# Minibinder variants against a J517_1871 family lipoprotein

The target is the J517_1871 family lipoprotein from Pseudomonas oleovorans.

Target sequence: MEIFMQRLLSATLAGILLTGCASPYDDLLKNEFIDVSATPVAPDYVGIWTGASGPFVMTLRIEPNGEGIGCTSSGTGDGRFLLRHRNGTIYFQSGGRVDLSREGDRLVATYPRYGMAQAVVQMVADDDLKNATPHCKDALAQK

Starting binder sequence: GPYRLAFTVDGRTYPFTAESAEELLSRLLFFVVVAPPTPQNERAFEAMADVVLEALDERGEDAVAAEVRDLRRVARRKYAQAR

Predicted structure:
């Protein structure tokens, strides 16, 4: 019994080690957005939100039906992408996802944890786009 | 300890800060998940990762540096798939 259990544990560990090229970051290669049908979002999350993390500014327009547009700008490169909401999670056209929560007047977008890394973006209501970059103001003016 | 770094891409220099090695890693993660995988963003990510790795190696942050290298390897695949 003990020898069998030790062999089973060793085989399991060896199986894990044989897949040691697997990375906690491999999920970054997945794009869940293509499989998401948008669902209505709670009223408290609707609107335009802007937040920053390091050199990046992110602006999200979240519509009541769960559709929307996101934009990022860092000065090195800019991006505009569709977004879809499902059950409290926003899926980005570029890949990746964030869970939404509220902290006071802030919208908090929490990325999944990957290894030691986890990104969190605290966002403020920005319906007049005062906090958005010039690029993202233009991007969100588009349909 | 705190970090005050800068990377240069396409002739422009971008300063950034972090309070810990783990925060440096998290900023690189944020770049990969937020920015569209364009050649411009690929060059920016690589430049940022280079200065982060240099700083982490200099301070002996081996565990975090290993995760940065792993993230960079995966990010390169993501950028390659987008081309």
């Amino acid at each position: 019994m003990e020898i069998f259990m030790q062999r089973l544990l060793s085989a399991t560990l060896a199986g894990i080690l044989l897949t040691g090229c697997a990375s906690p970051y491999d999920d970054l290669l997945k794009n869940e957005f293509i499989d998401v049908s948008a669902t209505p979002v709670a009223p408290d999350y609707v609107g335009i939100w802007t937040g920053a993390s390091g050199p990046f500014v992110m602006t999200l327009r979240i519509e009541p039906n769960g559709e929307g547009i996101g934009c990022t700008s860092s000065g090195t490169g800019d991006g505009r992408f569709l977004l879809r909401h499902r059950n409290g999670t926003i899926y980005f056209q570029s890949g990746g996802r964030v869970d939404l929560s509220r902290e006071g007047d802030r919208l908090v977008a929490t990325y999944p944890r990957y290894g030691m890394a986890q990104a969190v973006v605290q966002m403020v209501a920005d319906d007049d786009l005062k906090n958005a970059t010039p690029h993202c103001k233009d991007a969100l003016a588009q349909k | 300890g705190p970090y005050r770094l800068a990377f240069t891409v396409d002739g422009r220099t971008y300063p950034f800060t972090a309070e810990s090695a783990e925060e440096l890693l998290s900023r690189l993660l944020f770049f990969v998940v937020v920015a569209p995988p364009t050649p411009q963003n690929e060059r920016a990510f690589e430049a940022m990762a280079d200065v982060v790795l240099e700083a982490l190696d200099e301070r002996g942050e081996d565990a975090v540096a290993a995760e940065v290298r792993d993230l960079r390897r995966v990010a390169r695949r993501k950028y390659a798939q987008a081309r």

All structures and binding changes here are computed predictions for each variant, not measurements.

## Trial 1: V74R

With V74R in place, predicted binding is weaker than for the starting sequence, which remains the working design. Val74, on binder helix 3, rests against target Tyr25 and Leu29. Arginine keeps the tyrosine contact and forms a salt bridge with target Asp26, but loses the leucine. A long, charged side chain probably suits this hydrophobic patch less well than compact valine.

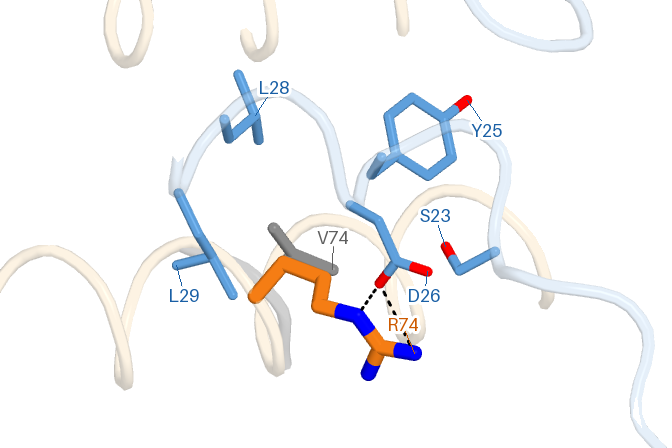
V74R, with the old side chain in gray, the new one in orange, and target residues including Tyr25, Asp26 and Leu29 in blue. In every panel, a dashed line is a polar contact in that particular model; the text follows the consensus of the predictions, so the two can differ.

## Trial 2: L29V/V32Y/R77Y

The L29V/V32Y/R77Y variant is predicted to be a worse binder than the working design and is dropped. On binder helix 1, Val29 exchanges leucine's contacts with target Leu28, Tyr114, Ala117 and Gln118 for Tyr25 and Tyr111. Binder Tyr32 lies against target Leu28, which valine only grazes, and hydrogen-bonds to its backbone. On helix 3, Tyr77 meets target Leu29 as arginine does. No single mutation can be blamed.

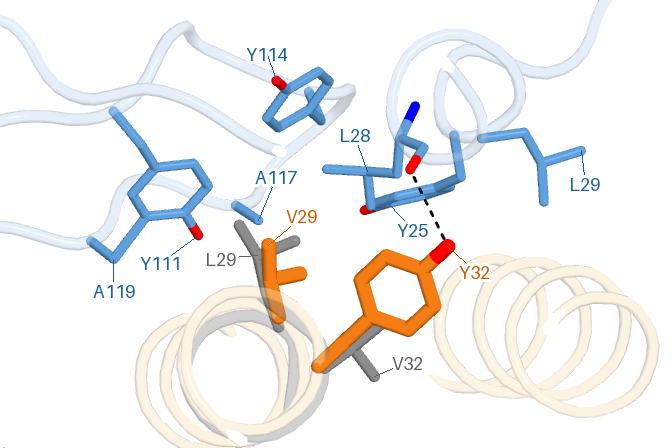
L29V and V32Y near target Tyr25, Leu28, Tyr111 and Tyr114.

## Trial 3: A44N

The predicted effect of A44N on binding is neutral, so alanine stays. Ala44, on binder helix 2, sits against target Thr76, whereas the more polar asparagine only brushes Thr76 and Gly77. The small alanine contact appears to contribute little.

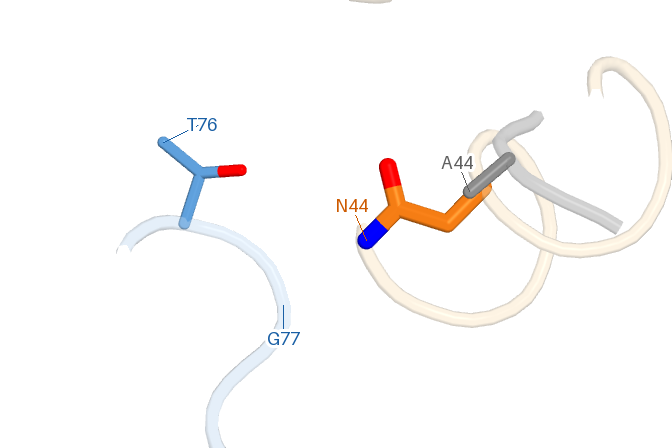
A44N beside target Thr76 and Gly77.

## Trial 4: V74K

With V74K in place, modelled binding is weaker than for the working design, and valine stays. Lysine preserves this helix 3 position's contacts with target Tyr25 and Leu29 and adds a salt bridge to Asp26, so the contacts alone do not explain the decline. Both lysine and arginine may pay more to shed water here than a salt bridge returns.

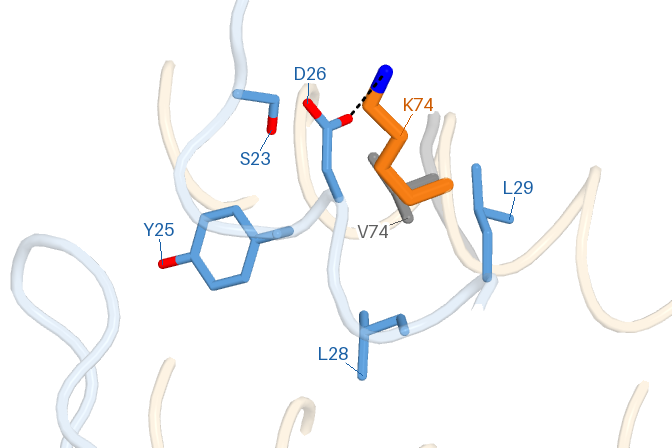
V74K with target Tyr25, Asp26 and Leu29.

## Trial 5: M48L

The M48L variant is predicted to bind about as well as the working design and is not adopted. Neither methionine nor leucine at this helix 2 position touches the target consistently, which may explain why the hydrophobic swap matters little.

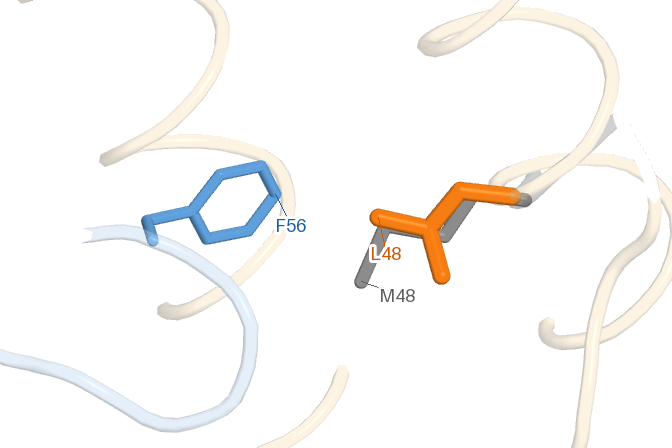
M48L near target Phe56.

## Trial 6: S26H

The computed effect of S26H on binding is neutral, and serine stays. Ser26, on binder helix 1, touches target Gln118 and hydrogen-bonds to its backbone. Histidine does both and also reaches target Ala117, while binder Glu67 loses contact with target Gly115. There seems to be room for a larger polar residue, but no reward for it.

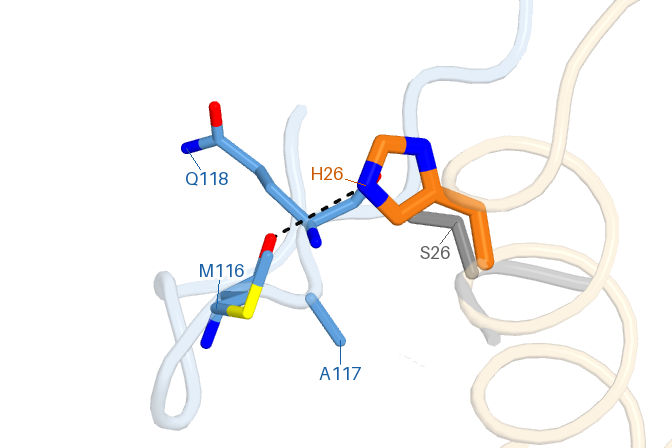
S26H alongside target Met116, Ala117 and Gln118.

## Trial 7: L25N/R77W/K78L

With L25N/R77W/K78L in place, predicted binding is far weaker, and the working design is unchanged. Leu25, on binder helix 1, nestles against target Met116 and Ala117; asparagine trades both for a hydrogen bond to target Tyr25. On helix 3, Trp77 keeps arginine's contact with target Leu29, and Leu78 settles against that same residue, which lysine only skims. Lost hydrophobic packing and the removal of two positive charges are both plausible causes, but the trial cannot separate them.

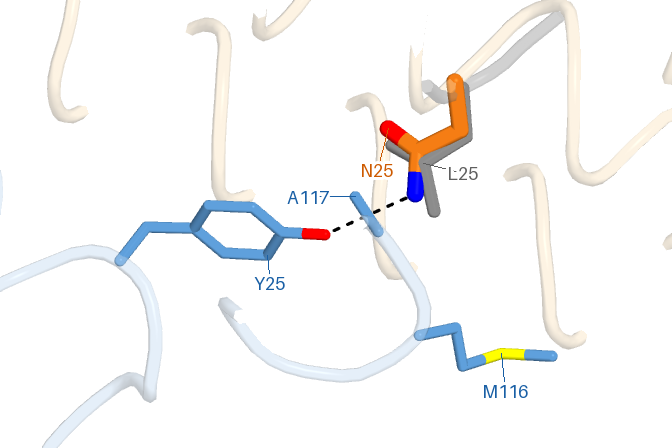
L25N with target Tyr25, Met116 and Ala117.

## Trial 8: R27Y

The R27Y variant is predicted to be a better binder and becomes the working design. Arg27, on binder helix 1, hardly reaches target Ser53 and Gly54, while tyrosine lies across both and Pro55. Its flat ring probably fits these small residues better than a flexible, charged chain. Elsewhere, binder Phe16 gains contact with target Pro55, and binder Val34 gains target Phe92 and a backbone hydrogen bond to target Ser94.

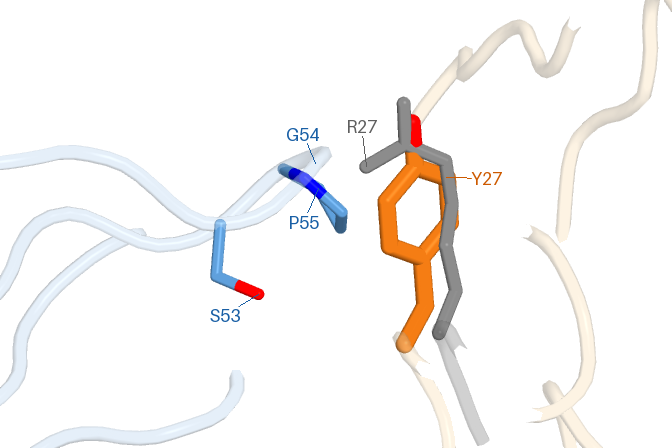
R27Y beside target Ser53, Gly54 and Pro55.

## Trial 9: Y14F

Y14F has a neutral effect on predicted binding and is not kept. Tyr14, on binder strand 2, touches target Gly75 and Thr76 and hydrogen-bonds to the Gly75 backbone. Phenylalanine lacks the hydroxyl and leans on target Ser74 instead, suggesting that this hydrogen bond is dispensable.

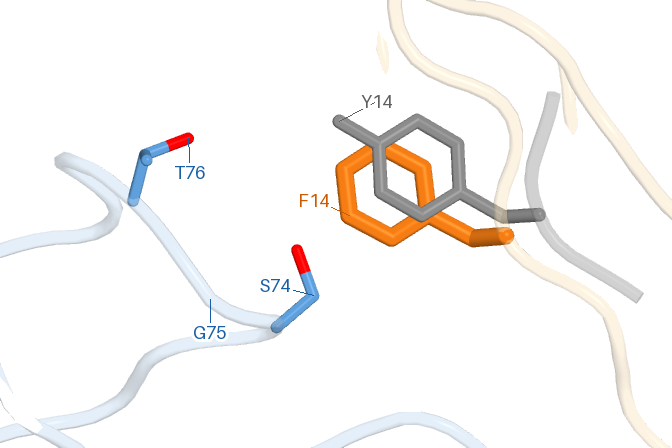
Y14F near target Ser74, Gly75 and Thr76.

## Trial 10: V32L/P36W/K78Y

With V32L/P36W/K78Y in place, computed binding is far weaker than for the working design, and all three are discarded. Binder Leu32 loosens valine's contact with target Leu28. In the loop after binder helix 1, Trp36 leaves proline's partners, target Gly79 and Phe81, for Gln93 and Ser94. Binder Tyr78 retains lysine's hydrogen bond to the Ser94 backbone. Binder Val34 loses both its Phe81 contact and its backbone bond to Ser94, so bulky tryptophan may be unseating this segment, although its effect is not isolated.

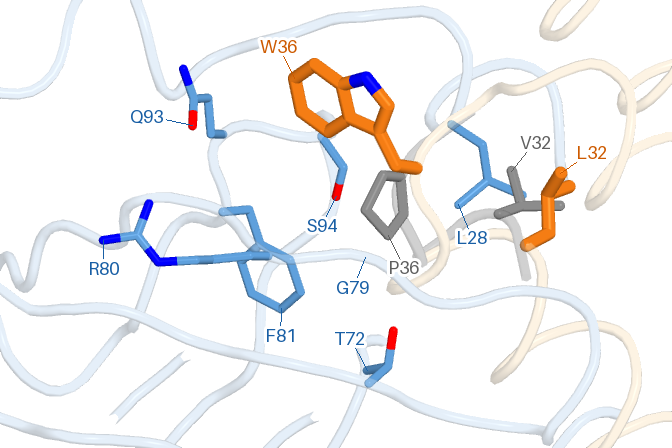
P36W and V32L among target Leu28, Gly79, Phe81, Gln93 and Ser94.

## Trial 11: P36R

The P36R variant is expected to be about as good a binder as the working design, which keeps proline. Arginine in this binder loop gives up target Gly79, stays against Phe81 and hydrogen-bonds to the Arg80 backbone. Proline's rigid ring therefore seems not to be essential here.

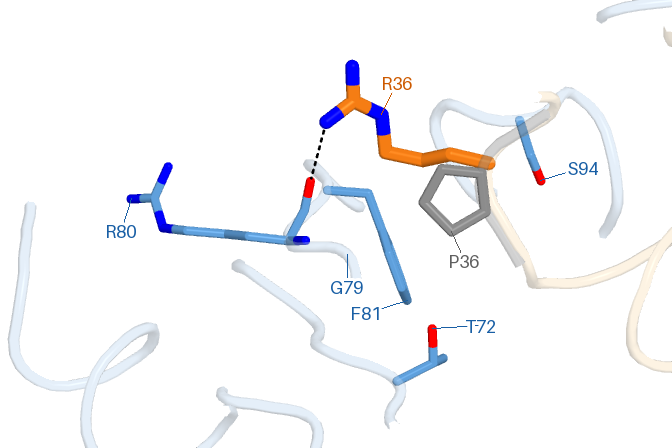
P36R with target Gly79, Arg80 and Phe81.

## Trial 12: S26D

The predicted effect of S26D on binding is detrimental, so serine stays on helix 1. Aspartate preserves the contact with target Gln118 and the hydrogen bond to its backbone, leaving no obvious local explanation. Elsewhere, binder Glu22 loses target Met116, binder Glu67 loses target Gly115, and binder Arg73 loses its salt bridge to target Asp26. Since the larger histidine is tolerated, negative charge is a likelier problem than size.

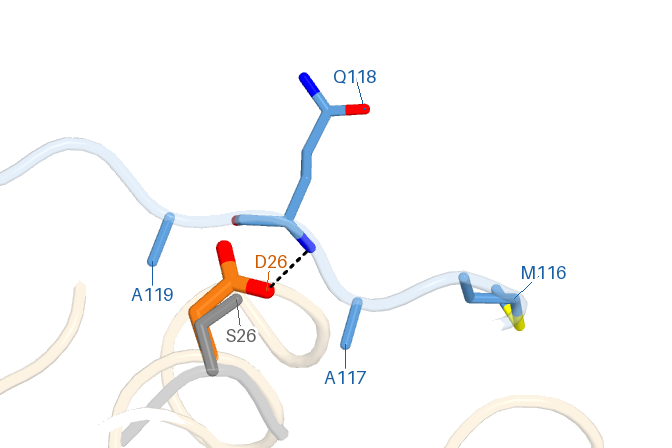
S26D near target Met116, Ala117 and Gln118.

## Trial 13: P37L

With P37L in place, predicted binding is stronger, and the mutation joins the working design. Pro37, in the loop between binder helices 1 and 2, only grazes target Ser94, whereas leucine rests against it. Longer reach may explain the gain, perhaps helped by a less constrained backbone.

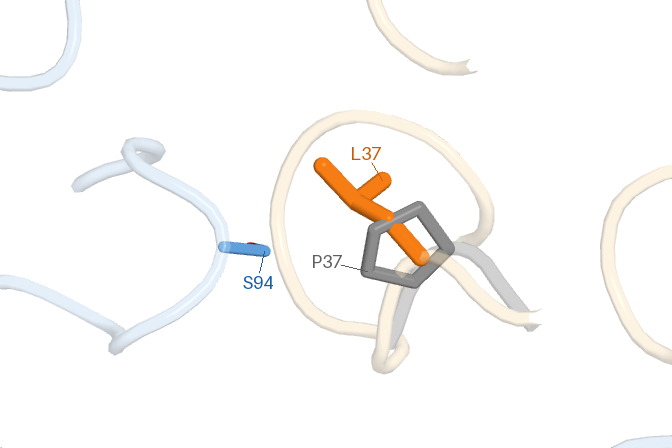
P37L beside target Ser94.

## Trial 14: V34F

The V34F variant is modelled as a worse binder than the working design and is set aside. Val34, on binder helix 1, occupies a hydrophobic pocket formed by target Met58, Phe81, Phe92 and Tyr111. Phenylalanine keeps all four and adds target Thr72 and Val98, while binder Asp70 loses its packing against target Tyr25. Despite the added contacts, the ring may be too large to let the binder sit comfortably.

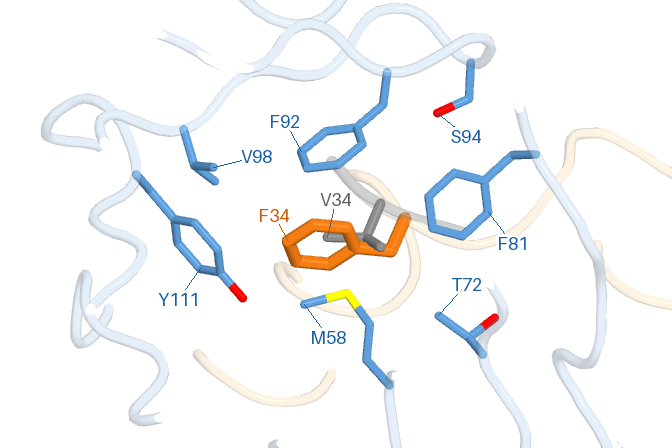
V34F among target Met58, Thr72, Phe81, Phe92, Val98 and Tyr111.

## Trial 15: Y14N/L29I/A44V

The computed effect of Y14N/L29I/A44V on binding is favorable, and all three are carried forward. Binder Asn14 replaces tyrosine's contacts along target Ser74 to Thr76 with a hydrogen bond to Thr76. Binder Ile29 keeps target Tyr25 and Tyr111 and exchanges Tyr114 and Ala117 for Ala119. Binder Val44 fits against target Phe56, Thr76 and Gly77, where alanine in the preceding design scarcely meets Thr76.

The gain comes despite binder Glu22 and Leu25 losing target Met116, and binder Ser26 losing its hydrogen bond to target Gln118. Fuller hydrophobic packing by valine may contribute, but the credit belongs to the set.

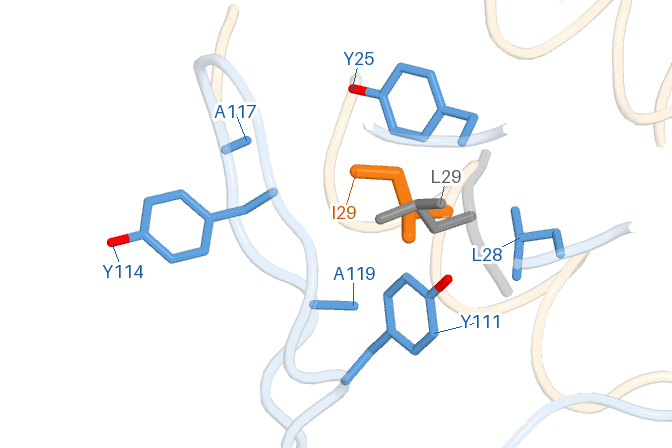
L29I with target Tyr25, Tyr111, Tyr114, Ala117 and Ala119.

## Trial 16: Y27H/D70E/K78R

With Y27H/D70E/K78R in place, predicted binding is about the same, and the working design stands. Binder His27 loses target Pro55 but keeps Ser53 and Gly54 and hydrogen-bonds to both. On helix 3, Glu70 retains the hydrogen bond to target Ser23, leaves target Tyr25 and approaches the like-charged Asp26. Binder Arg78 keeps lysine's bond to the backbone of target Leu28, but not that to Ser94. Gains and losses may cancel.

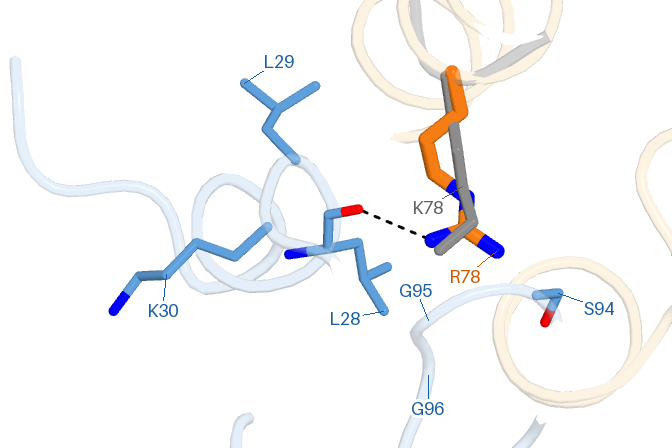
K78R near target Leu28, Leu29 and Ser94.

## Trial 17: R73A

The R73A variant is predicted to bind about as well as the working design and is not adopted. Alanine removes the salt bridge from binder helix 3 to target Asp26, and binder Asp70 loses its hydrogen bond to target Ser23. Binder Arg77, one turn along, pairs with Asp26 instead, which may compensate.

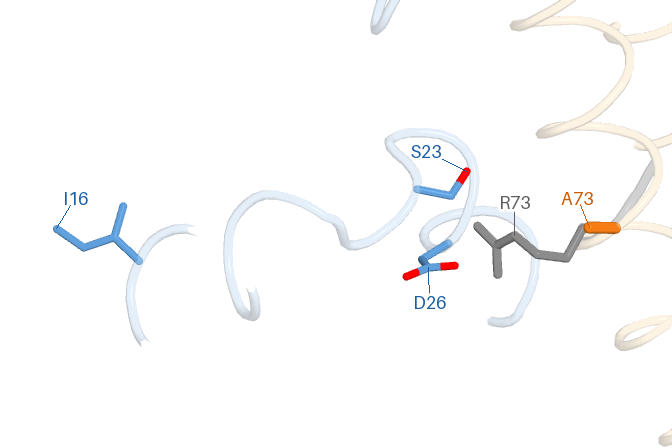
R73A with target Ile16, Ser23 and Asp26.

## Final design

The highest-ranked variant carries Y14N/R27Y/L29I/P37L/A44V. It is predicted to bind far better than the starting design, and its interface is modelled with confidence.

Final binder sequence: GPYRLAFTVDGRTNPFTAESAEELLSYLIFFVVVAPLTPQNERVFEAMADVVLEALDERGEDAVAAEVRDLRRVARRKYAQAR

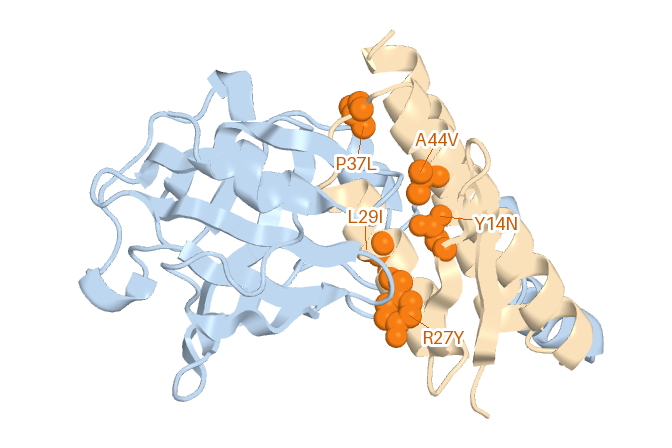
The final complex, with the target in pale blue, the binder in pale orange, and side chains that differ from the start as orange spheres.

## What this target wants from a binder

The predictions favor a hydrophobic center on binder helix 1. Ile29, Phe30, Phe31, Val33 and Val34 cover a target surface that includes Phe56, Met58, Phe81, Phe92 and Tyr111. Around it, they favor a ring at binder position 27 over target Ser53 to Pro55, leucine at 37 against target Ser94, and compact valine at 74 against target Tyr25 and Leu29. Binder Asn14, Ile29 and Val44 are supported only as a group.

Polar contacts from binder Glu67, Asp70, Arg73 and Lys78 complete the modelled interface, although the Arg73 salt bridge appears replaceable.

The predictions argue against positive charge at binder position 74, aspartate at 26 and phenylalanine at 34. The steepest losses come from L25N/R77W/K78L and V32L/P36W/K78Y, whose individual effects remain unresolved. Overall, they favor side chains whose size and polarity match the local surface, since an extra contact or salt bridge alone does not ensure stronger predicted binding.